Nanobody design against an HTH domain-containing protein from Eubacteriales

The starting design is a nanobody (VHH) that sits on the N-terminal loop and adjoining helix of its target, an HTH domain-containing protein from Eubacteriales. All structures and binding outcomes here are computed predictions, and none has been checked by experiment.

Target sequence: MSIHGVNARQLQIISILKEAKCTNTAELQEELGVSRRTLRTDIAYLKRVYPDKLITHRGRYTGGLEWVE

Starting nanobody: ELQLVESGGGLVQAGGSLTVSCAASGRISSITILGWSRQAPGKERELVAGIFNKDVTIYADSVKGRFTISRDNAKNTLYLQMNSLKPEDTAMYYCAALTNLDGKVNDPSDYDYWGQGTQVTVSG

Residues are numbered sequentially along each chain, not by an antibody scheme. In the binder's CDR2, F52, D55 and V56 face the target helix around L11 and S15, while T57, I58 and Y59 run along the target's first residues. Framework residues D61 and K64 hydrogen bond to target S2. CDR3 pairs the backbone of L101, G103 and V105 with that of target V6, A8 and R9, and its D102 forms a salt bridge with target R9. From CDR1, T32 and I33 rest on target A8. Each trial is compared with the parent, the best design up to that point.

Trial 1 makes the CDR2 edit D55Y, and predicted binding is about the same. The aspartate hydrogen bonds to target S15 but lies near the like charge of target E19. Tyrosine gives up that bond, packs against E19 and keeps the backbone hydrogen bond to target K18, while binder N53 takes over the bond to S15. These changes may offset one another, and the parent stays.

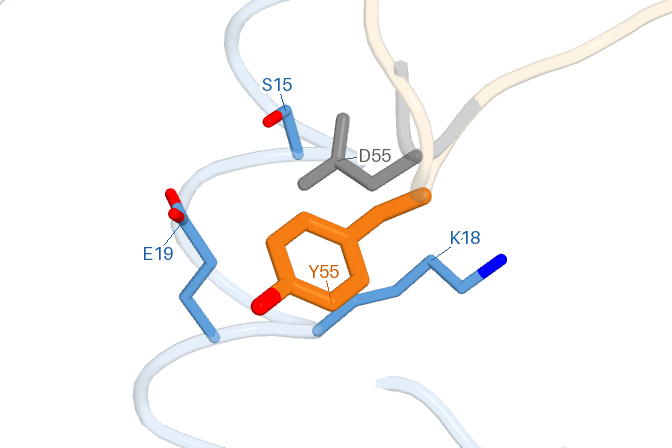
D55Y beside target S15, K18 and E19, with the old side chain in gray, the new one in orange and target residues in blue. Dashes in these pictures mark polar contacts in a single prediction; a bond that most other predictions lack is treated as absent in the text.

Trial 2, I58Y in CDR2, is predicted to destabilize the complex. Isoleucine lies against a hydrophobic patch of target M1, I3 and L11. Tyrosine reaches the same residues, but binder I33 comes off target L11 and binder K64 off target M1. The larger ring may be crowding its neighbors away from the surface.

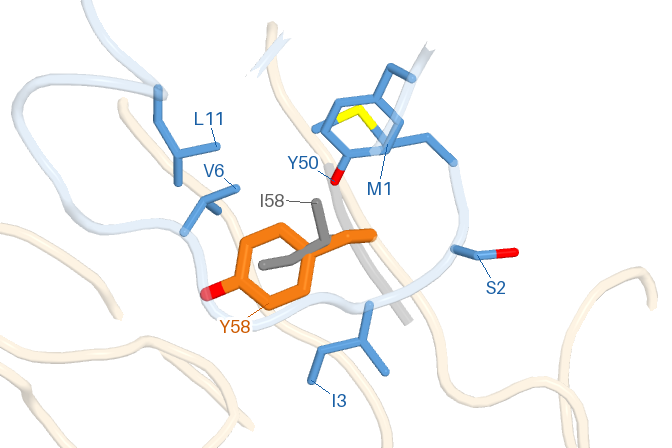
I58Y among target M1, I3, V6, L11 and Y50.

Trial 3 tries F52V in CDR2, with no real change in predicted binding. Valine still covers target L11 and Q12 but no longer reaches S15, which gains a hydrogen bond from binder N53. Binder K64 and L101 lose some packing. A smaller hydrophobic side chain seems adequate on this face of the helix, though the edit is not kept.

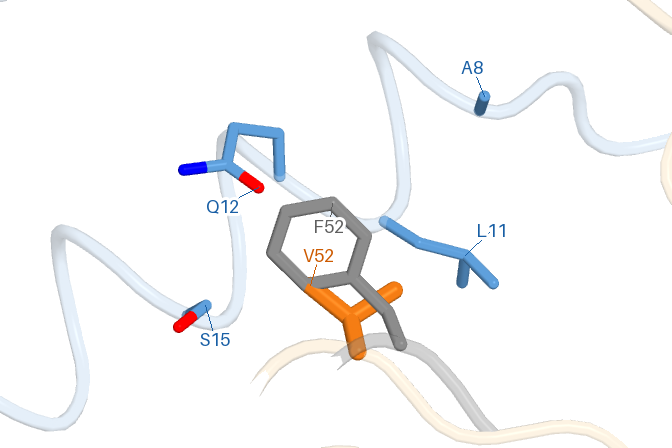
F52V facing target A8, L11, Q12 and S15.

In trial 4, the CDR2 edit Y59K gives weaker predicted binding. Tyrosine's backbone pairs with that of target M1 and I3, whereas lysine has no lasting contact. Binder T57 also loses its backbone bond to M1, and binder T32 and V56 lose packing. The side chain may help position this strand, and a positive charge could be unwelcome near binder K64 and the target's amino terminus.

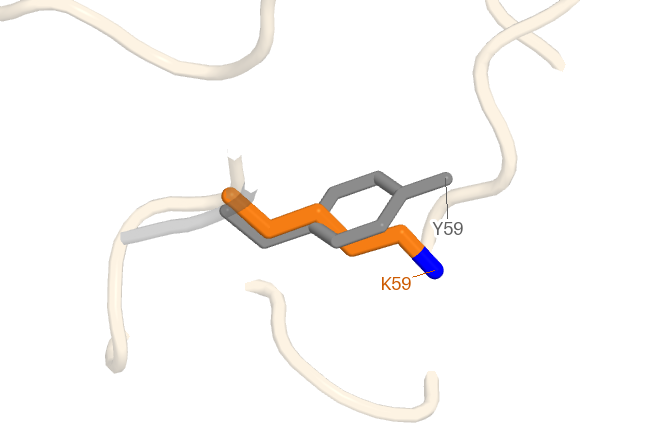
Y59K with the old binder laid onto the new pose and no target residue near enough to draw.

Trial 5 combines CDR2 and CDR3 edits in Y59V+L98F and is predicted to destabilize the complex. Valine preserves the backbone bonds to target M1 and I3. L98 only grazes target A8, and phenylalanine finds no stable partner. Binder L47 and K104 gain packing on the target loop, but binder V56 and I58 leave target L11, and binder T32 leaves A8. Poorer coverage of the helix may be the cost, though neither edit can be blamed alone.

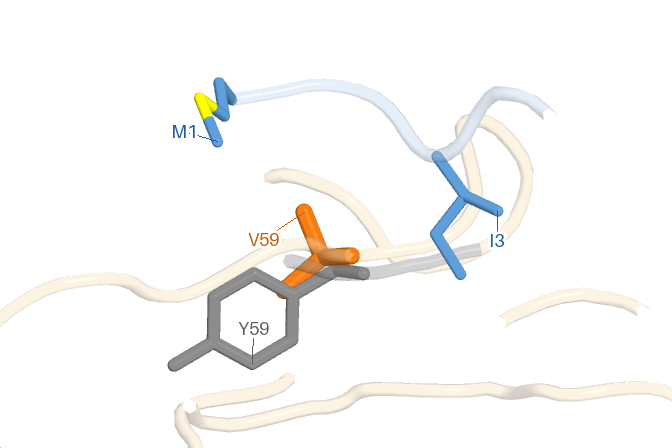
Y59V alongside target M1 and I3.

Trial 6, L98N, leaves predicted binding essentially unchanged. Asparagine drops leucine's faint contact with target A8. Around it, binder F52 shifts from target S15 toward A8, binder N53 and K104 gain contacts, and binder T32 and V56 lose some. Position 98 appears to contribute little directly, and the starting design remains the parent.

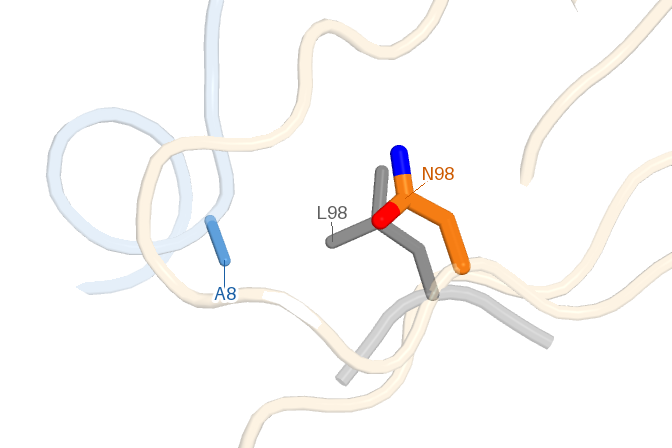
L98N near target A8.

Trial 7 pairs CDR1 and CDR2 edits in T32D+I58F, and predicted binding is weaker. The nanobody adopts a different pose. Residue 32 leaves target A8 and only brushes K18, while F58 holds target L11 but exchanges M1 and I3 for V6. The result fits the suggestion from trial 2 that rings suit position 58 poorly, although a charge beside the nonpolar A8 could also be responsible.

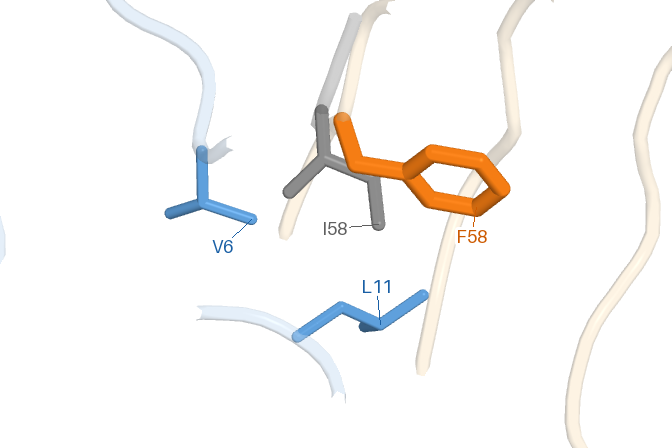
I58F with target V6 and L11, the old binder laid onto the new pose.

Trial 8, D102E+K104E in CDR3, is predicted to destabilize the complex severely. In the parent, D102 forms the salt bridge to target R9, and K104 skims target G5, V6 and N7. The variant cannot be placed reliably on the target, so it offers no contacts to interpret. A longer acid and a charge reversal on either side of binder G103 may disturb the loop's backbone pairing.

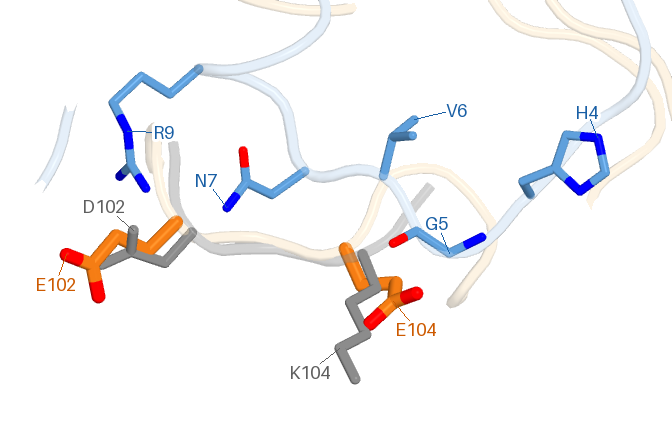
D102E and K104E with target H4, G5, V6, N7 and R9.

Trial 9, L101R+N106G in CDR3, is predicted to stabilize the complex. Arginine retains leucine's backbone bonds to target A8 and R9 and its packing on R9. It stops packing on A8 but extends to hydrogen bond with the backbone of target L32 and G33, a reach that suits its long chain and donor-rich tip. Glycine gives up asparagine's packing on target I3 and H4 and may let the loop relax. Either edit could account for the gain, and both enter the new parent.

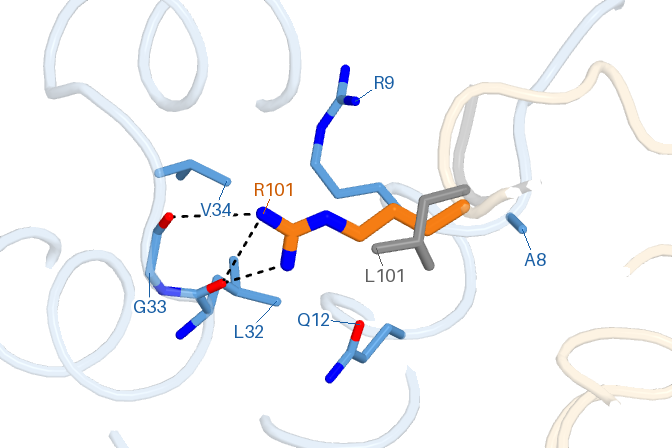
L101R with target A8, R9, Q12, L32 and G33.

In trial 10, R101F makes little difference to predicted binding. Phenylalanine keeps the backbone pairing and replaces the bonds to target L32 and G33 with packing on target A8 and Q12. The arginine's extra hydrogen bonds therefore look replaceable by the broad surface of a ring. The parent keeps R101.

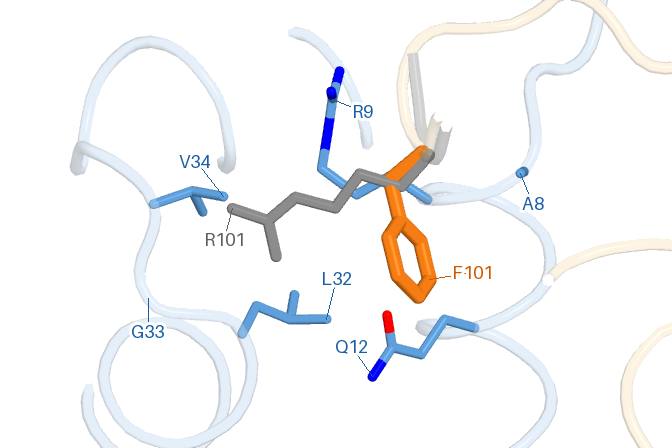
R101F with target A8, R9, Q12, L32 and G33.

Trial 11 introduces Y59L+G106L, and predicted binding holds level. L59 loses the backbone bonds to target M1 and I3, while L106 packs against target I3 and H4. Binder K104 and V105 gain packing as CDR1 leaves target A8 and binder D55 loses its bond to S15. CDR3 may be compensating, so losing the pairing at 59 is not always costly. Neither edit is carried forward.

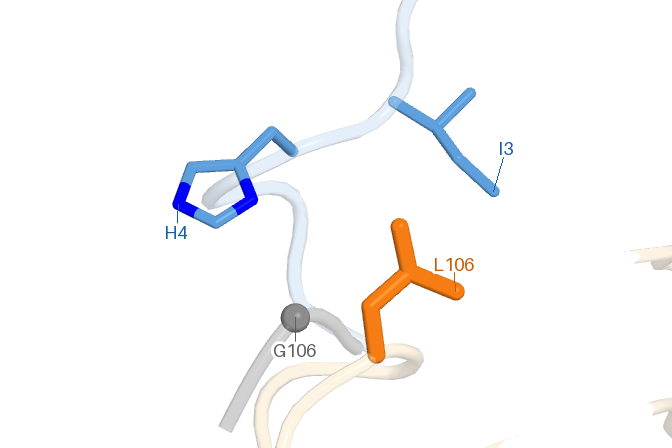
G106L next to target I3 and H4.

With D55V+R101L in trial 12, predicted binding is weaker. Valine lies against target S15, K18 and E19 and keeps the backbone bond to K18, but its side chain cannot hydrogen bond to S15. Leucine regains packing on target A8 and loses the reach to L32 and G33. Tyrosine at 55 and phenylalanine at 101 each shed the same bonds without penalty, so smaller replacements or the combined loss may be the problem.

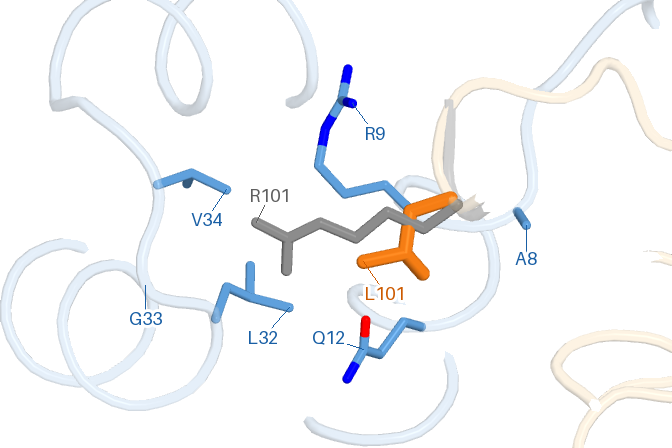
R101L with target A8, R9, Q12, L32 and G33.

Trial 13 makes the CDR1 edit I33V, and predicted binding is stronger. Both side chains rest on target A8, so the contacts do not explain the difference. Valine keeps the branched, nonpolar shape with one carbon fewer and may simply fit more easily. V33 joins the parent.

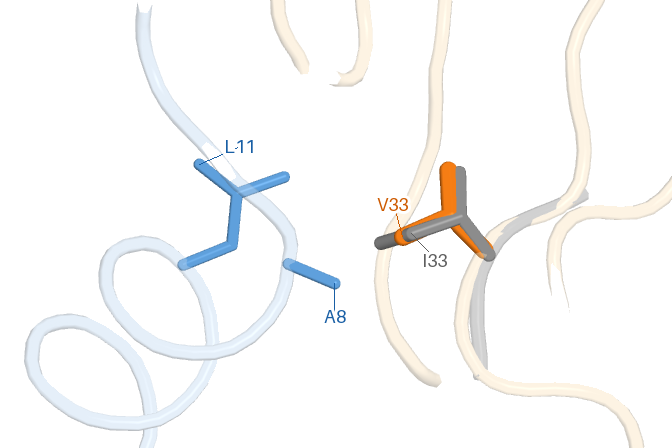
I33V facing target A8 and L11.

Trial 14, V33L+Y59R, is predicted to destabilize the complex. Leucine leaves target A8 and makes only glancing contact with L11. Arginine keeps the backbone bond to target M1 but not to I3. Binder T57 gains a backbone bond to M1, while binder T32 loses target A8 and binder K64 loses its bond to S2. This echoes Y59K in placing a positive charge at 59, but the change at 33 may matter as much.

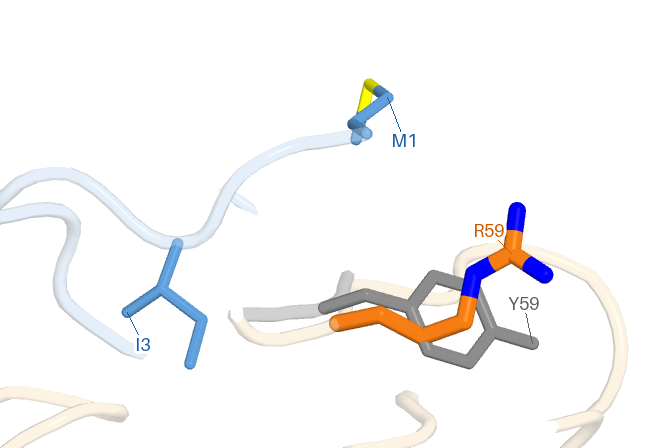
Y59R alongside target M1 and I3.

Trial 15 tries Y59H+N100D, with about the same predicted binding as the parent. Histidine also keeps only the backbone bond to target M1, and binder T32 comes off A8. In CDR3, residue 100 stays at the fringe of target A8 in either form. Losing the bond to target I3 is thus unlikely to explain trial 14 by itself. The parent is unchanged.

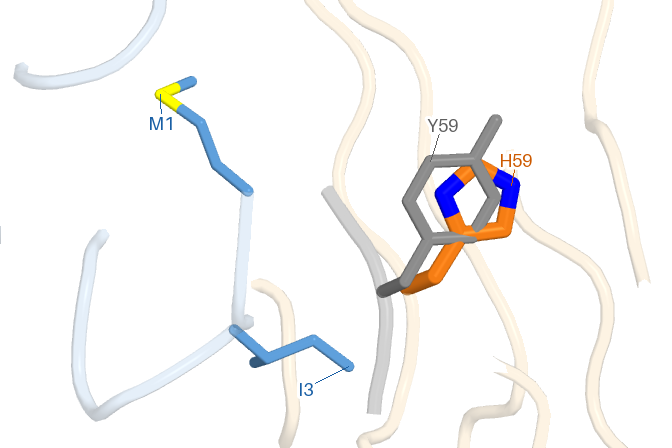
Y59H alongside target M1 and I3.

In trial 16, F52S+R101W makes predicted binding much weaker. Serine still touches target L11 and hydrogen bonds to S15 but gives up Q12. Tryptophan keeps the backbone pairing and trades the bond to target L32 for packing on A8, R9 and Q12. Binder D55 loses its bonds to target S15 and K18, while binder K54 gains packing on S15 and a salt bridge to E19. Since valine at 52 and phenylalanine at 101 are tolerated, the cause may be lost hydrophobic cover, excess bulk or both.

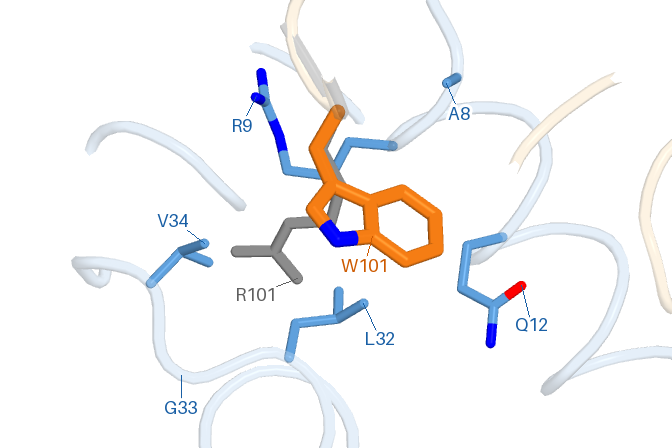
R101W with target A8, R9, Q12 and L32.

Trial 17, D55N, is predicted to leave the complex about as stable as before. Asparagine preserves the bonds to target S15 and K18 and hydrogen bonds to E19, as binder N53 now does too. Removing the like charge brings no clear benefit, which suggests, as trial 1 does, that the repulsion is minor. The parent keeps D55.

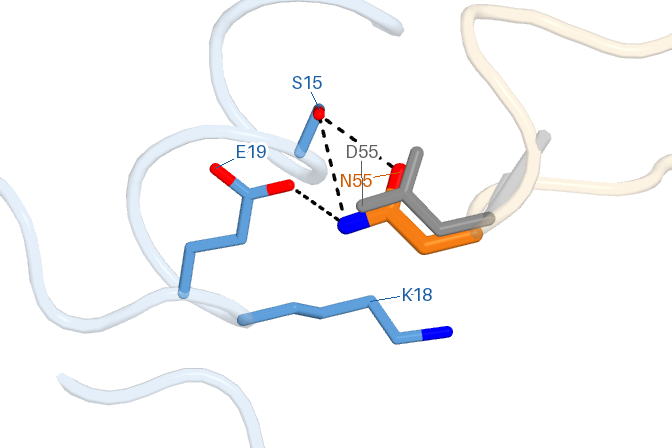
D55N beside target S15, K18 and E19.

Trial 18, K54E+I58V in CDR2, is predicted to stabilize the complex. Residue 54 has no persistent target contact before or after. Valine retains isoleucine's packing on target M1, I3 and L11 and adds S2, while binder T32 loses A8. A smaller side chain may let the target's N-terminus settle closer, consistent with the weaker predictions for designs with rings at 58. An indirect effect of the charge reversal cannot be excluded, and both edits are kept.

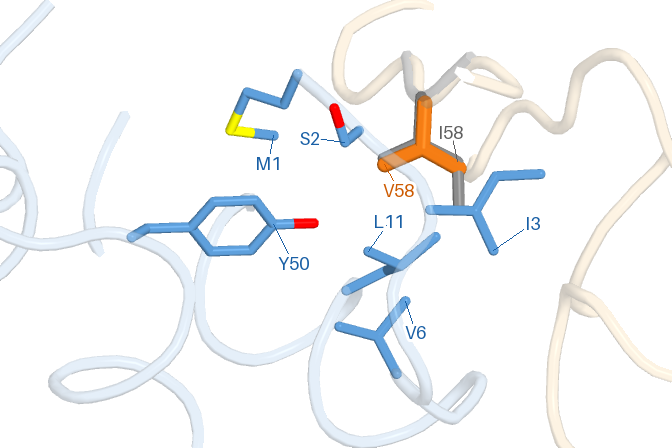
I58V among target M1, S2, I3, V6, L11 and Y50.

The best design overall is I33V+K54E+I58V+L101R+N106G. Its predicted binding is much stronger than that of the starting design, and its interface is modelled with confidence.

Final nanobody: ELQLVESGGGLVQAGGSLTVSCAASGRISSITVLGWSRQAPGKERELVAGIFNEDVTVYADSVKGRFTISRDNAKNTLYLQMNSLKPEDTAMYYCAALTNRDGKVGDPSDYDYWGQGTQVTVSG

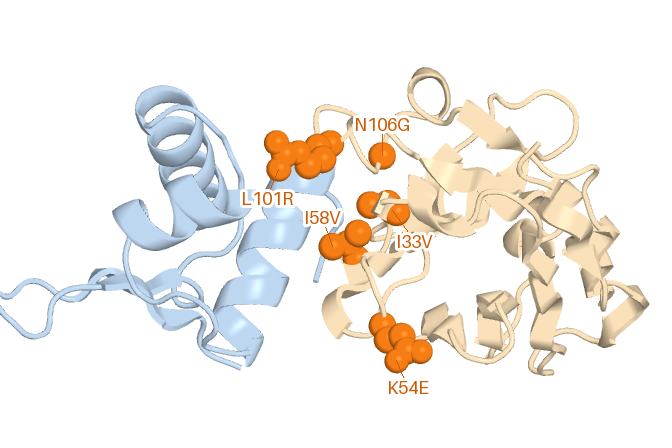
The whole final complex, with the target in pale blue, the binder in pale orange and side chains that differ from the start as orange spheres.

Against this target, the predictions favor a binder that pairs backbone with the N-terminal loop and the start of the helix while covering target L11 with hydrophobic side chains. Binder residues 101, 103 and 105 supply the CDR3 pairing, with D102 bridging to target R9. Arginine or phenylalanine serves at 101, and glycine at 106 accompanies a gain without being shown to cause it. Binder F52, V56, V58 and V105 surround target L11. Position 52 also accepts valine, and compact valine is favored at 33 and probably at 58. Position 55 tolerates aspartate, asparagine or tyrosine, while binder Y59, D61 and K64 hold the target's first residues.

The predictions argue against aromatic rings at binder position 58 and positive charge at 59. They disfavor D102E+K104E and F52S+R101W most strongly, although in neither pair is the responsible edit isolated.